Designing a minibinder against a bacterial CBS domain-containing protein

How do we cover a hydrophobic patch when charged side chains lie all around it? Burying nonpolar surface is favorable, but taking water away from a charge has a cost unless the binder offers something in return. That is the problem posed by our target, a bacterial CBS domain-containing protein, whose largely helical site mixes isoleucine, valine and leucine with arginine and aspartate.

Here is the target: MKIREIMTRDVQTVRPDDSIRRAAQLMDQLNVGILPVCEGRDLVGVVTDRDITVRAISAGKLPDRCKVAEVMTANPRYCYEDDPVGSVTELMAGQQIRRVPVVDRNDRLTGIVSLGDLATEAKNDRAVQGALERISSPSQPDRS

And here is our starting binder, 64 residues long: PIPGETPEQRRRRLLRERMMKELSKLGEELKDIIESGDESVSEEEIERQIRELIKAYIKVPPEQ

In silico complex, binder last:
């Protein structure tokens, strides 16, 4: 099973020069804690609700004046559309992240995949991940 | 008071100012905990309070 089979394709994003107010508004509207940061279709980072809290608010930067680029993670963790589900699940569990941007071969954003798409919780995912791997006896083509 | 400001604009402005003041206070508290290296439960609680206050803040329209 590949990531493109389970990913969310209608991905809302922010730009590096958007305010963190706009990023927070979109997170609230979508009920998510992470957004891809893009210039056009190019994925240039991710921004999380924790980034806003820790990197902006604790540093005295306020929502209307601080830009996404100031708090985002450049060089984000991402996966490819044709990556196996199991490898992305391991990435999520190992990094304790709940959403991962999905890109095509040109590193352009095509989707986002959540831990909820794969499992219930990050701490319990190893049992669920193991069950998924046992149920899905994948012949994983080498696409590297 | 700001000249030409309606009562509703004034109420909204004062609310925004109060929320920003509380955000700054919580931000300072979080900064102190991070700089101390204390990994106690209070960091997570302050982060939660900041997230909730941001959610309230973004529902108040900007002055423009």

The binder meets the site mainly through two helices. Each variant is made from the current lead, meaning the best design so far, and is compared with it. All the structures and binding outcomes here are computed predictions, not measurements.

1. We begin by changing arginine 51 to leucine in the binder's second helix, where the arginine rests against target Asp49. Predicted affinity is lower, so we keep the starting design. No reliable placement emerges for this variant; perhaps a purely nonpolar side chain is a poor neighbor for a carboxylate.

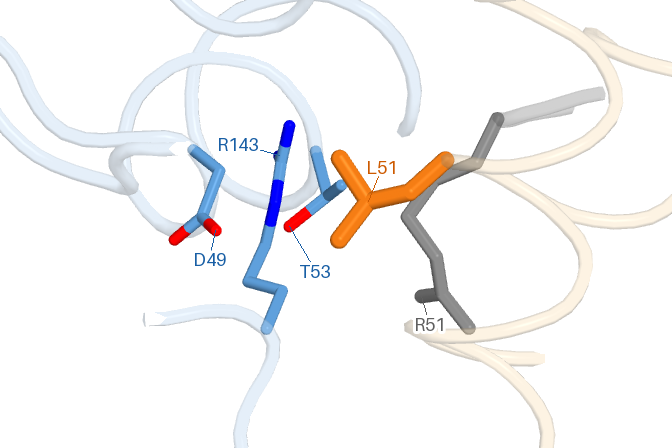
Arginine 51 to leucine near target Asp49, Thr53 and Arg143, with the old side chain in gray, the new one in orange and target residues in blue. Here and below, any dashes link polar atoms that lie close in one sampled model; the text follows the consensus of the predictions, so the two can differ.

2. On the same helix, we change glutamate 43 to arginine. The glutamate forms a salt bridge with target Arg50. The modelled interaction gets stronger, and this variant becomes the current lead. Binder Arg43 now puts a positive charge close to another, so the contacts do not explain the gain.

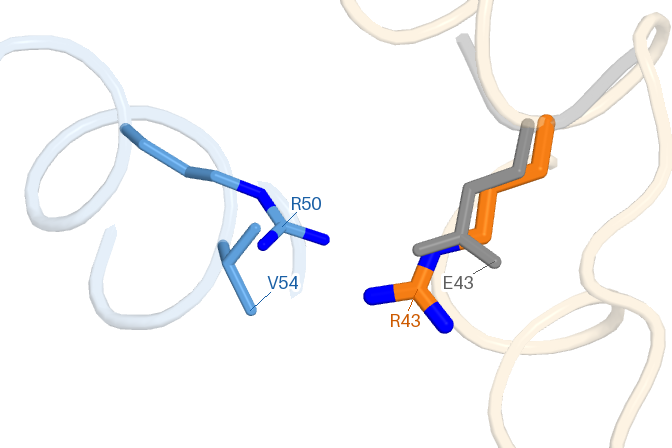
Glutamate 43 to arginine, beside target Arg50 and Val54.

3. Now take two substitutions together, glycine 27 to alanine and tyrosine 57 to leucine. The glycine, in the first helix, grazes target Ile57 and Ser58; the tyrosine, in the second, lies against target Pro63 and Asp64 and hydrogen-bonds to the latter. The pair comes out far behind in the prediction. Its binding mode is uncertain, and this variant alone cannot tell us which change is responsible.

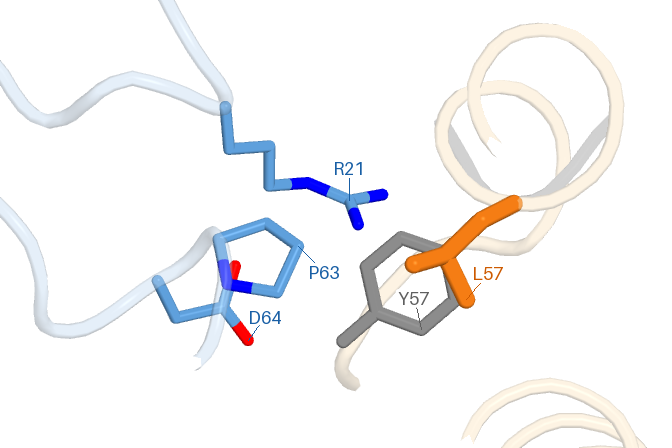
Tyrosine 57 to leucine, with target Arg21, Pro63 and Asp64.

4. Next we change glutamate 47 to tryptophan and tyrosine 57 to arginine. The second-helix glutamate pairs with target Arg50 and touches Thr53, while the tyrosine covers target Pro63 and Asp64. This variant badly underperforms in silico and has no dependable placement. Losing either the salt bridge or the tyrosine's packing could contribute.

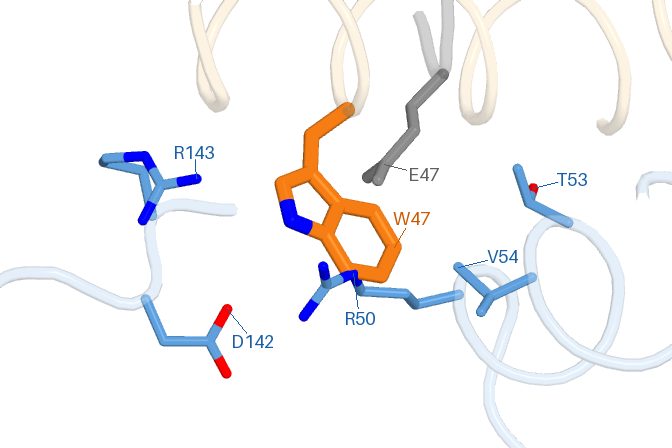
Glutamate 47 to tryptophan, overlaid on the earlier design's pose near target Arg50, Thr53 and Val54.

5. What about glycine 27 to alanine by itself, at that light contact with target Ile57 and Ser58? Predicted affinity is much lower, with no well-defined complex. In this arrangement the helix may pass too close to the target to fit even a methyl group.

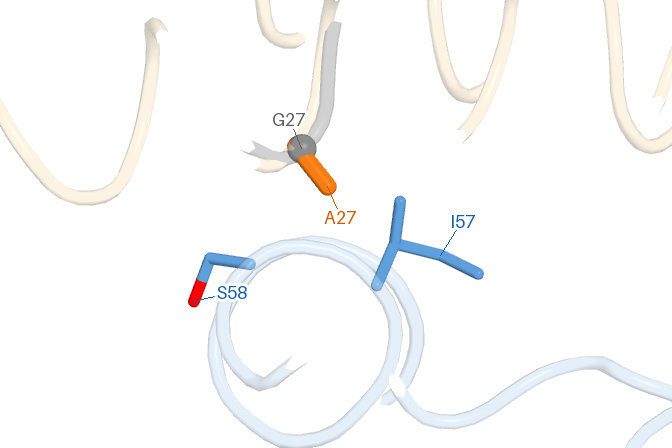
Glycine 27 to alanine, overlaid on the earlier design's pose beside target Ile57 and Ser58.

6. Here we combine leucine 30 to histidine with glutamate 44 to aspartate. The leucine, on the first helix, sits against target Thr53 and Ser58; the glutamate, on the second, has no lasting contact. The modelled interaction gets much weaker, and its geometry is uncertain. A polar ring at a packing position is the likelier cause, though neither substitution is isolated.

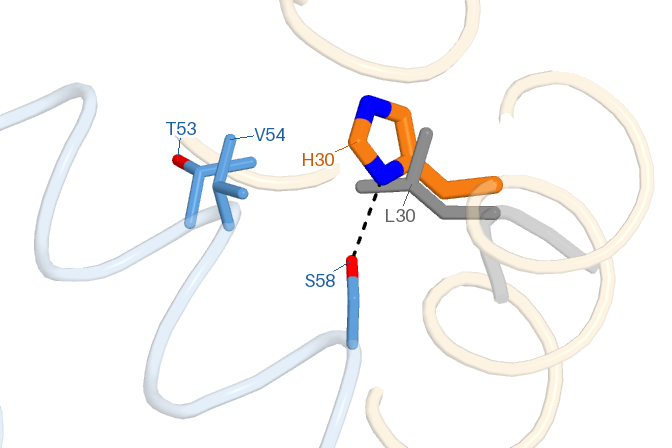
Leucine 30 to histidine, with target Thr53, Val54 and Ser58.

7. We return to the binder residue that leans on target Asp49 and change arginine 51 to tyrosine. This is expected to hurt considerably, and no clear bound arrangement appears. Like leucine, tyrosine lacks the positive charge and flexible reach that probably suit this acidic neighbor.

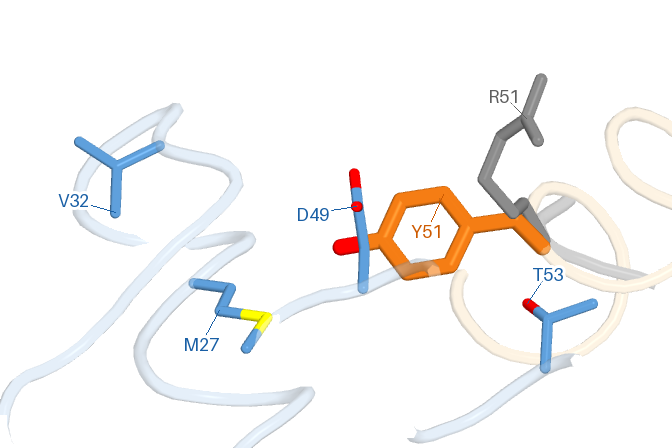
Arginine 51 to tyrosine, among target Met27, Val32, Asp49 and Thr53.

8. Now we make tyrosine 57 to leucine alone, replacing the ring that meets target Pro63 and Asp64. The variant comes out behind in the prediction. Leucine only brushes target Arg21 and Pro63, and the hydrogen bond is gone, which suggests that the tyrosine's broad face, its hydroxyl or both are useful.

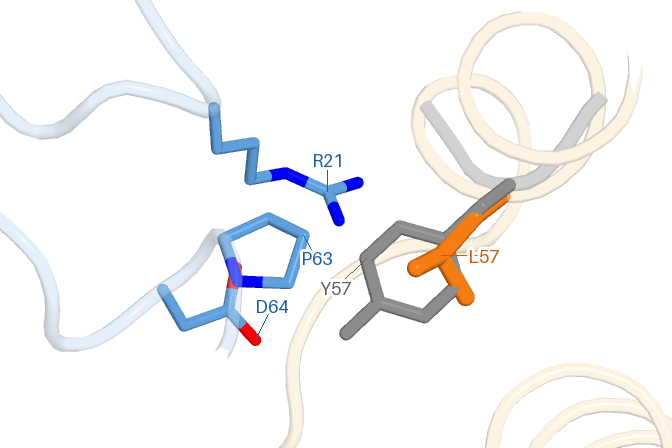
Tyrosine 57 to leucine, near target Arg21, Pro63 and Asp64.

9. One position along, we change isoleucine 58 to glutamine. The isoleucine nestles against target Ala24, Gln25 and Asp28, while its backbone hydrogen-bonds to target Arg21. Predicted affinity is far lower, and the new contacts cannot be trusted. A flexible, polar side chain probably cannot reproduce that compact nonpolar packing.

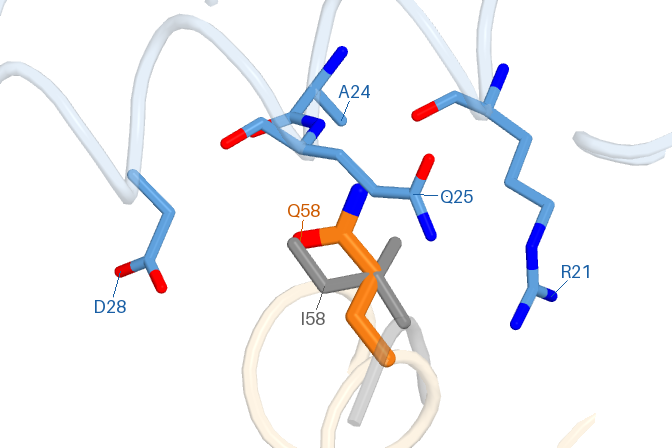
Isoleucine 58 to glutamine, overlaid on the earlier design's pose with target Arg21, Ala24, Gln25 and Asp28.

10. At the same contact with target Ala24, Gln25 and Asp28, we try isoleucine 58 to tyrosine. It underperforms in silico by a wide margin, without a convincing placement. Tyrosine offers plenty of nonpolar surface, so size and shape seem to matter here too.

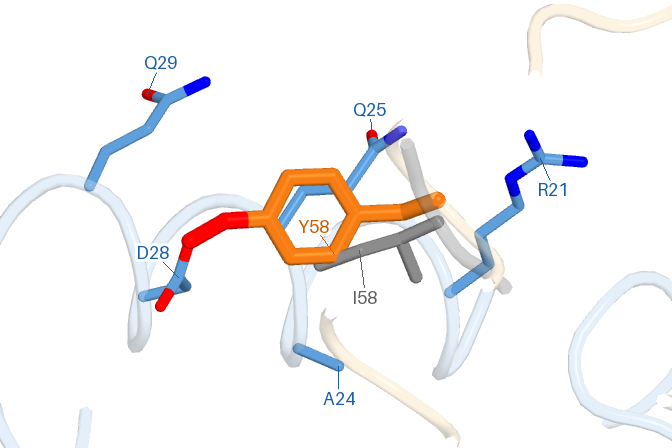
Isoleucine 58 to tyrosine, with target Arg21, Ala24, Gln25, Asp28 and Gln29.

11. Back on the first helix, we change glycine 27 to tryptophan and lysine 31 to histidine. The glycine skims target Ile57 and Ser58, and the lysine touches that same serine. The modelled interaction gets far weaker, leaving no reliable complex. Crowding by tryptophan is plausible, but we cannot separate it from the histidine's effect.

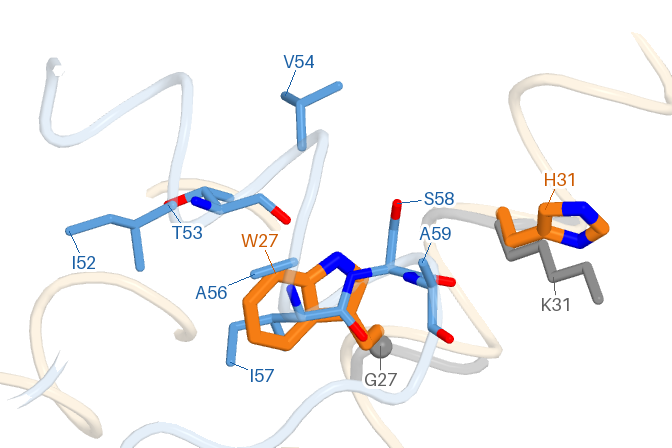
Glycine 27 to tryptophan and lysine 31 to histidine, overlaid on the earlier design's pose near target Val54, Ile57 and Ser58.

12. Consider serine 24 to alanine, at a first-helix position that only just reaches target Leu62. Predicted affinity is about the same, and the current lead stays. Alanine makes no persistent contact, so the serine's touch probably contributes little.

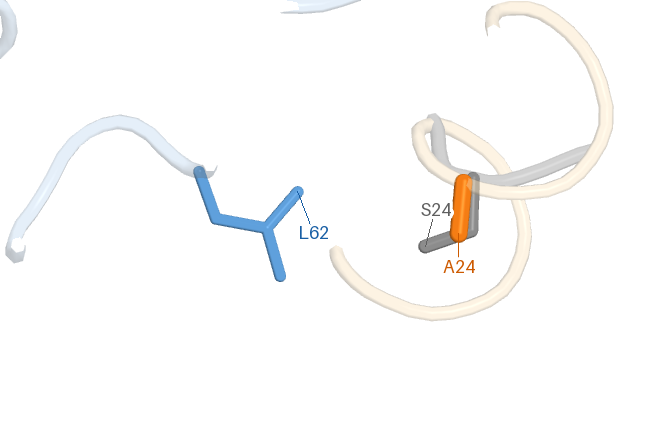
Serine 24 to alanine, beside target Leu62.

13. We now change glycine 27 to serine, again at the glancing contact with target Ile57 and Ser58. This comes out far behind in the prediction, with its position unresolved. As with alanine and tryptophan, a shortage of room in this arrangement would account for the result.

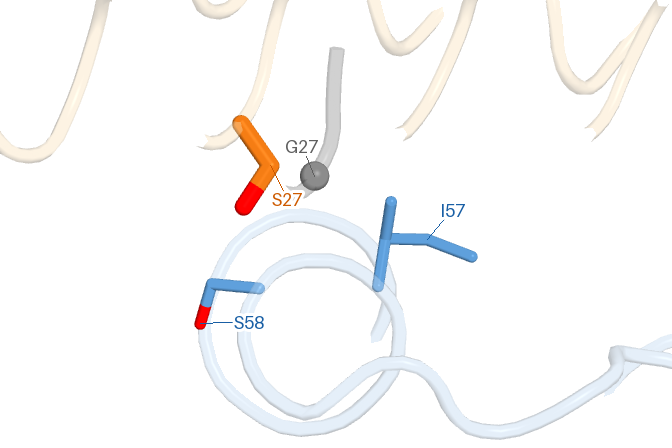
Glycine 27 to serine, facing target Ile57 and Ser58.

14. Next we pair glycine 27 to alanine with isoleucine 50 to threonine. The glycine lightly touches target Ile57 and Ser58, and the second-helix isoleucine presses on target Thr53 and Ile57. Predicted affinity is much higher, and both substitutions join Arg43 in the current lead. The binder shifts: Ala27 now sits against target Ile57 and Ser58, and Thr50 meets target Asp49. Binder Arg16, Met20 and Ser24 gain contacts with target Leu62, Gly60 and Ser58, respectively. Meanwhile binder Leu30 leaves target Thr53 and Ser58, and binder Lys31 also leaves that serine. Remember that the alanine alone is predicted to hurt badly. The smaller threonine may let the helices settle in a way that accommodates the methyl group, although we have no variant with threonine alone to show whether the alanine is needed.

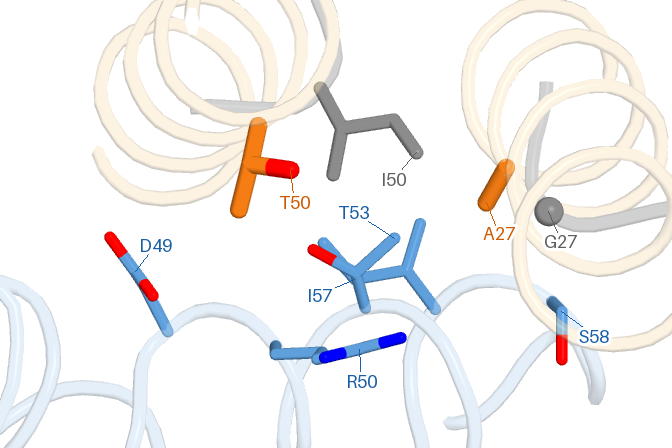
Isoleucine 50 to threonine and glycine 27 to alanine, with the old binder overlaid on the new pose near target Asp49, Thr53, Ile57 and Ser58.

15. From this lead we change isoleucine 54 to lysine, where the second helix contacts target Ala24, Asp49 and Ile52. The modelled interaction is essentially unchanged, and we keep isoleucine. Lysine touches target Ala24 and Met27, forms a salt bridge with target Asp49 and hydrogen-bonds to the backbone of target Val32. Those polar bonds may only repay the cost of taking its charge out of water.

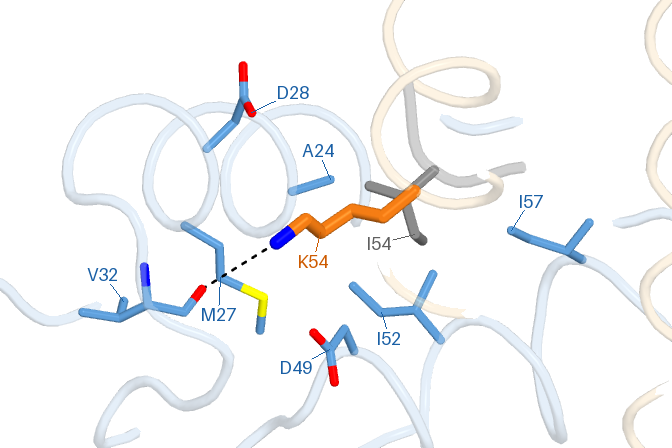
Isoleucine 54 to lysine, among target Ala24, Met27, Val32, Asp49 and Ile52.

16. We revisit serine 24 to alanine, now that the serine rests on target Ser58. The two designs come out about level in the prediction, so serine stays. Alanine keeps the contact, suggesting that the hydroxyl is dispensable.

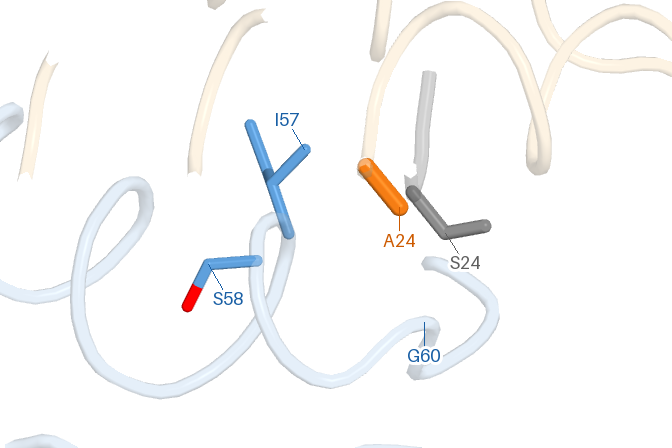
Serine 24 to alanine, with target Ile57, Ser58 and Gly60.

17. A turn earlier on the first helix, we change methionine 20 to tyrosine. The methionine lies across Gly60 and Leu62 in a target loop. This substitution is expected to hurt a great deal. Tyrosine keeps only the leucine contact, and binder Ser24 trades its packing for hydrogen bonds to the backbone of target Ile57 and Ser58. The rigid ring may follow the loop less well than flexible methionine does.

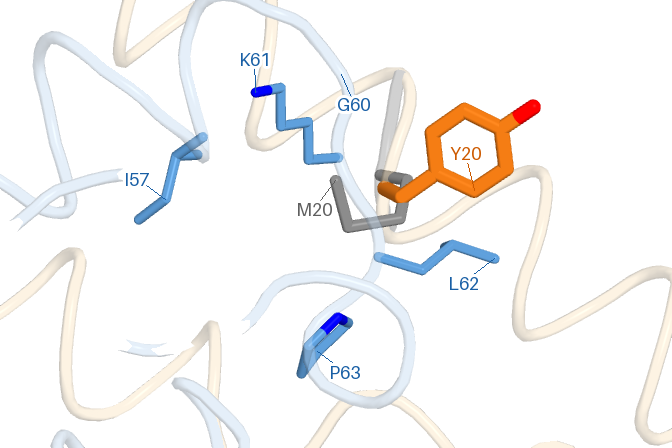
Methionine 20 to tyrosine, near target Gly60, Lys61, Leu62 and Pro63.

18. We change alanine 27 to serine, where the methyl group is tucked against target Ile57 and Ser58. The variant strongly underperforms in silico and cannot be placed with confidence. The added hydroxyl is probably too bulky or too polar for this close contact.

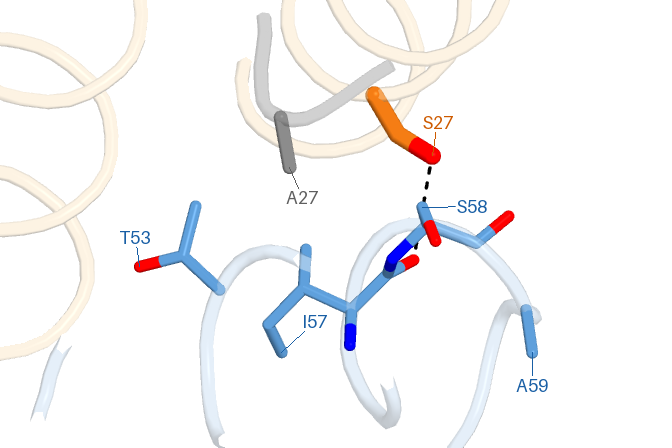
Alanine 27 to serine, with target Thr53, Ile57, Ser58 and Ala59.

The best design overall is therefore variant 14, carrying glycine 27 to alanine, glutamate 43 to arginine and isoleucine 50 to threonine. It comes out far ahead of the start in the prediction, with a confidently modelled interface.

Here is its sequence: PIPGETPEQRRRRLLRERMMKELSKLAEELKDIIESGDESVSREEIERQTRELIKAYIKVPPEQ

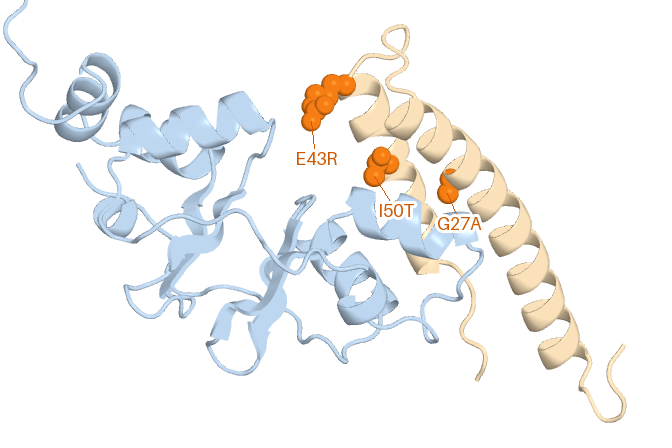
The whole final complex, with the target in pale blue, the binder in pale orange and the side chains that differ from the start as orange spheres.

So what does this target want? On the binder's first helix, the predictions favor flexible, nonpolar Met20 against target Gly60 and Leu62, and small Ala27 against target Ile57 and Ser58, provided that binder Thr50 comes with it. Binder position 24 accepts either serine or alanine.

On the second helix, they favor branched Ile58 against target Ala24, Gln25 and Asp28, and aromatic Tyr57, which in the final model lies among target Ile20, Ile52, Ile57 and Pro63 and hydrogen-bonds to the backbone of target Lys61. Arginine is preferred at binder positions 43 and 51, which end up meeting target Gln96 and Asn31, respectively. All four preferences come from comparisons made before the binder shifts. Binder position 54 takes either isoleucine or a lysine that finds polar partners.

The predictions argue against serine or bulk at binder position 27, tyrosine at 20, leucine or tyrosine at 51, leucine at 57, and glutamine or tyrosine at 58. Overall they favor a close fit over simply adding polar bonds, with each side chain sized to suit the way both helices sit on the target.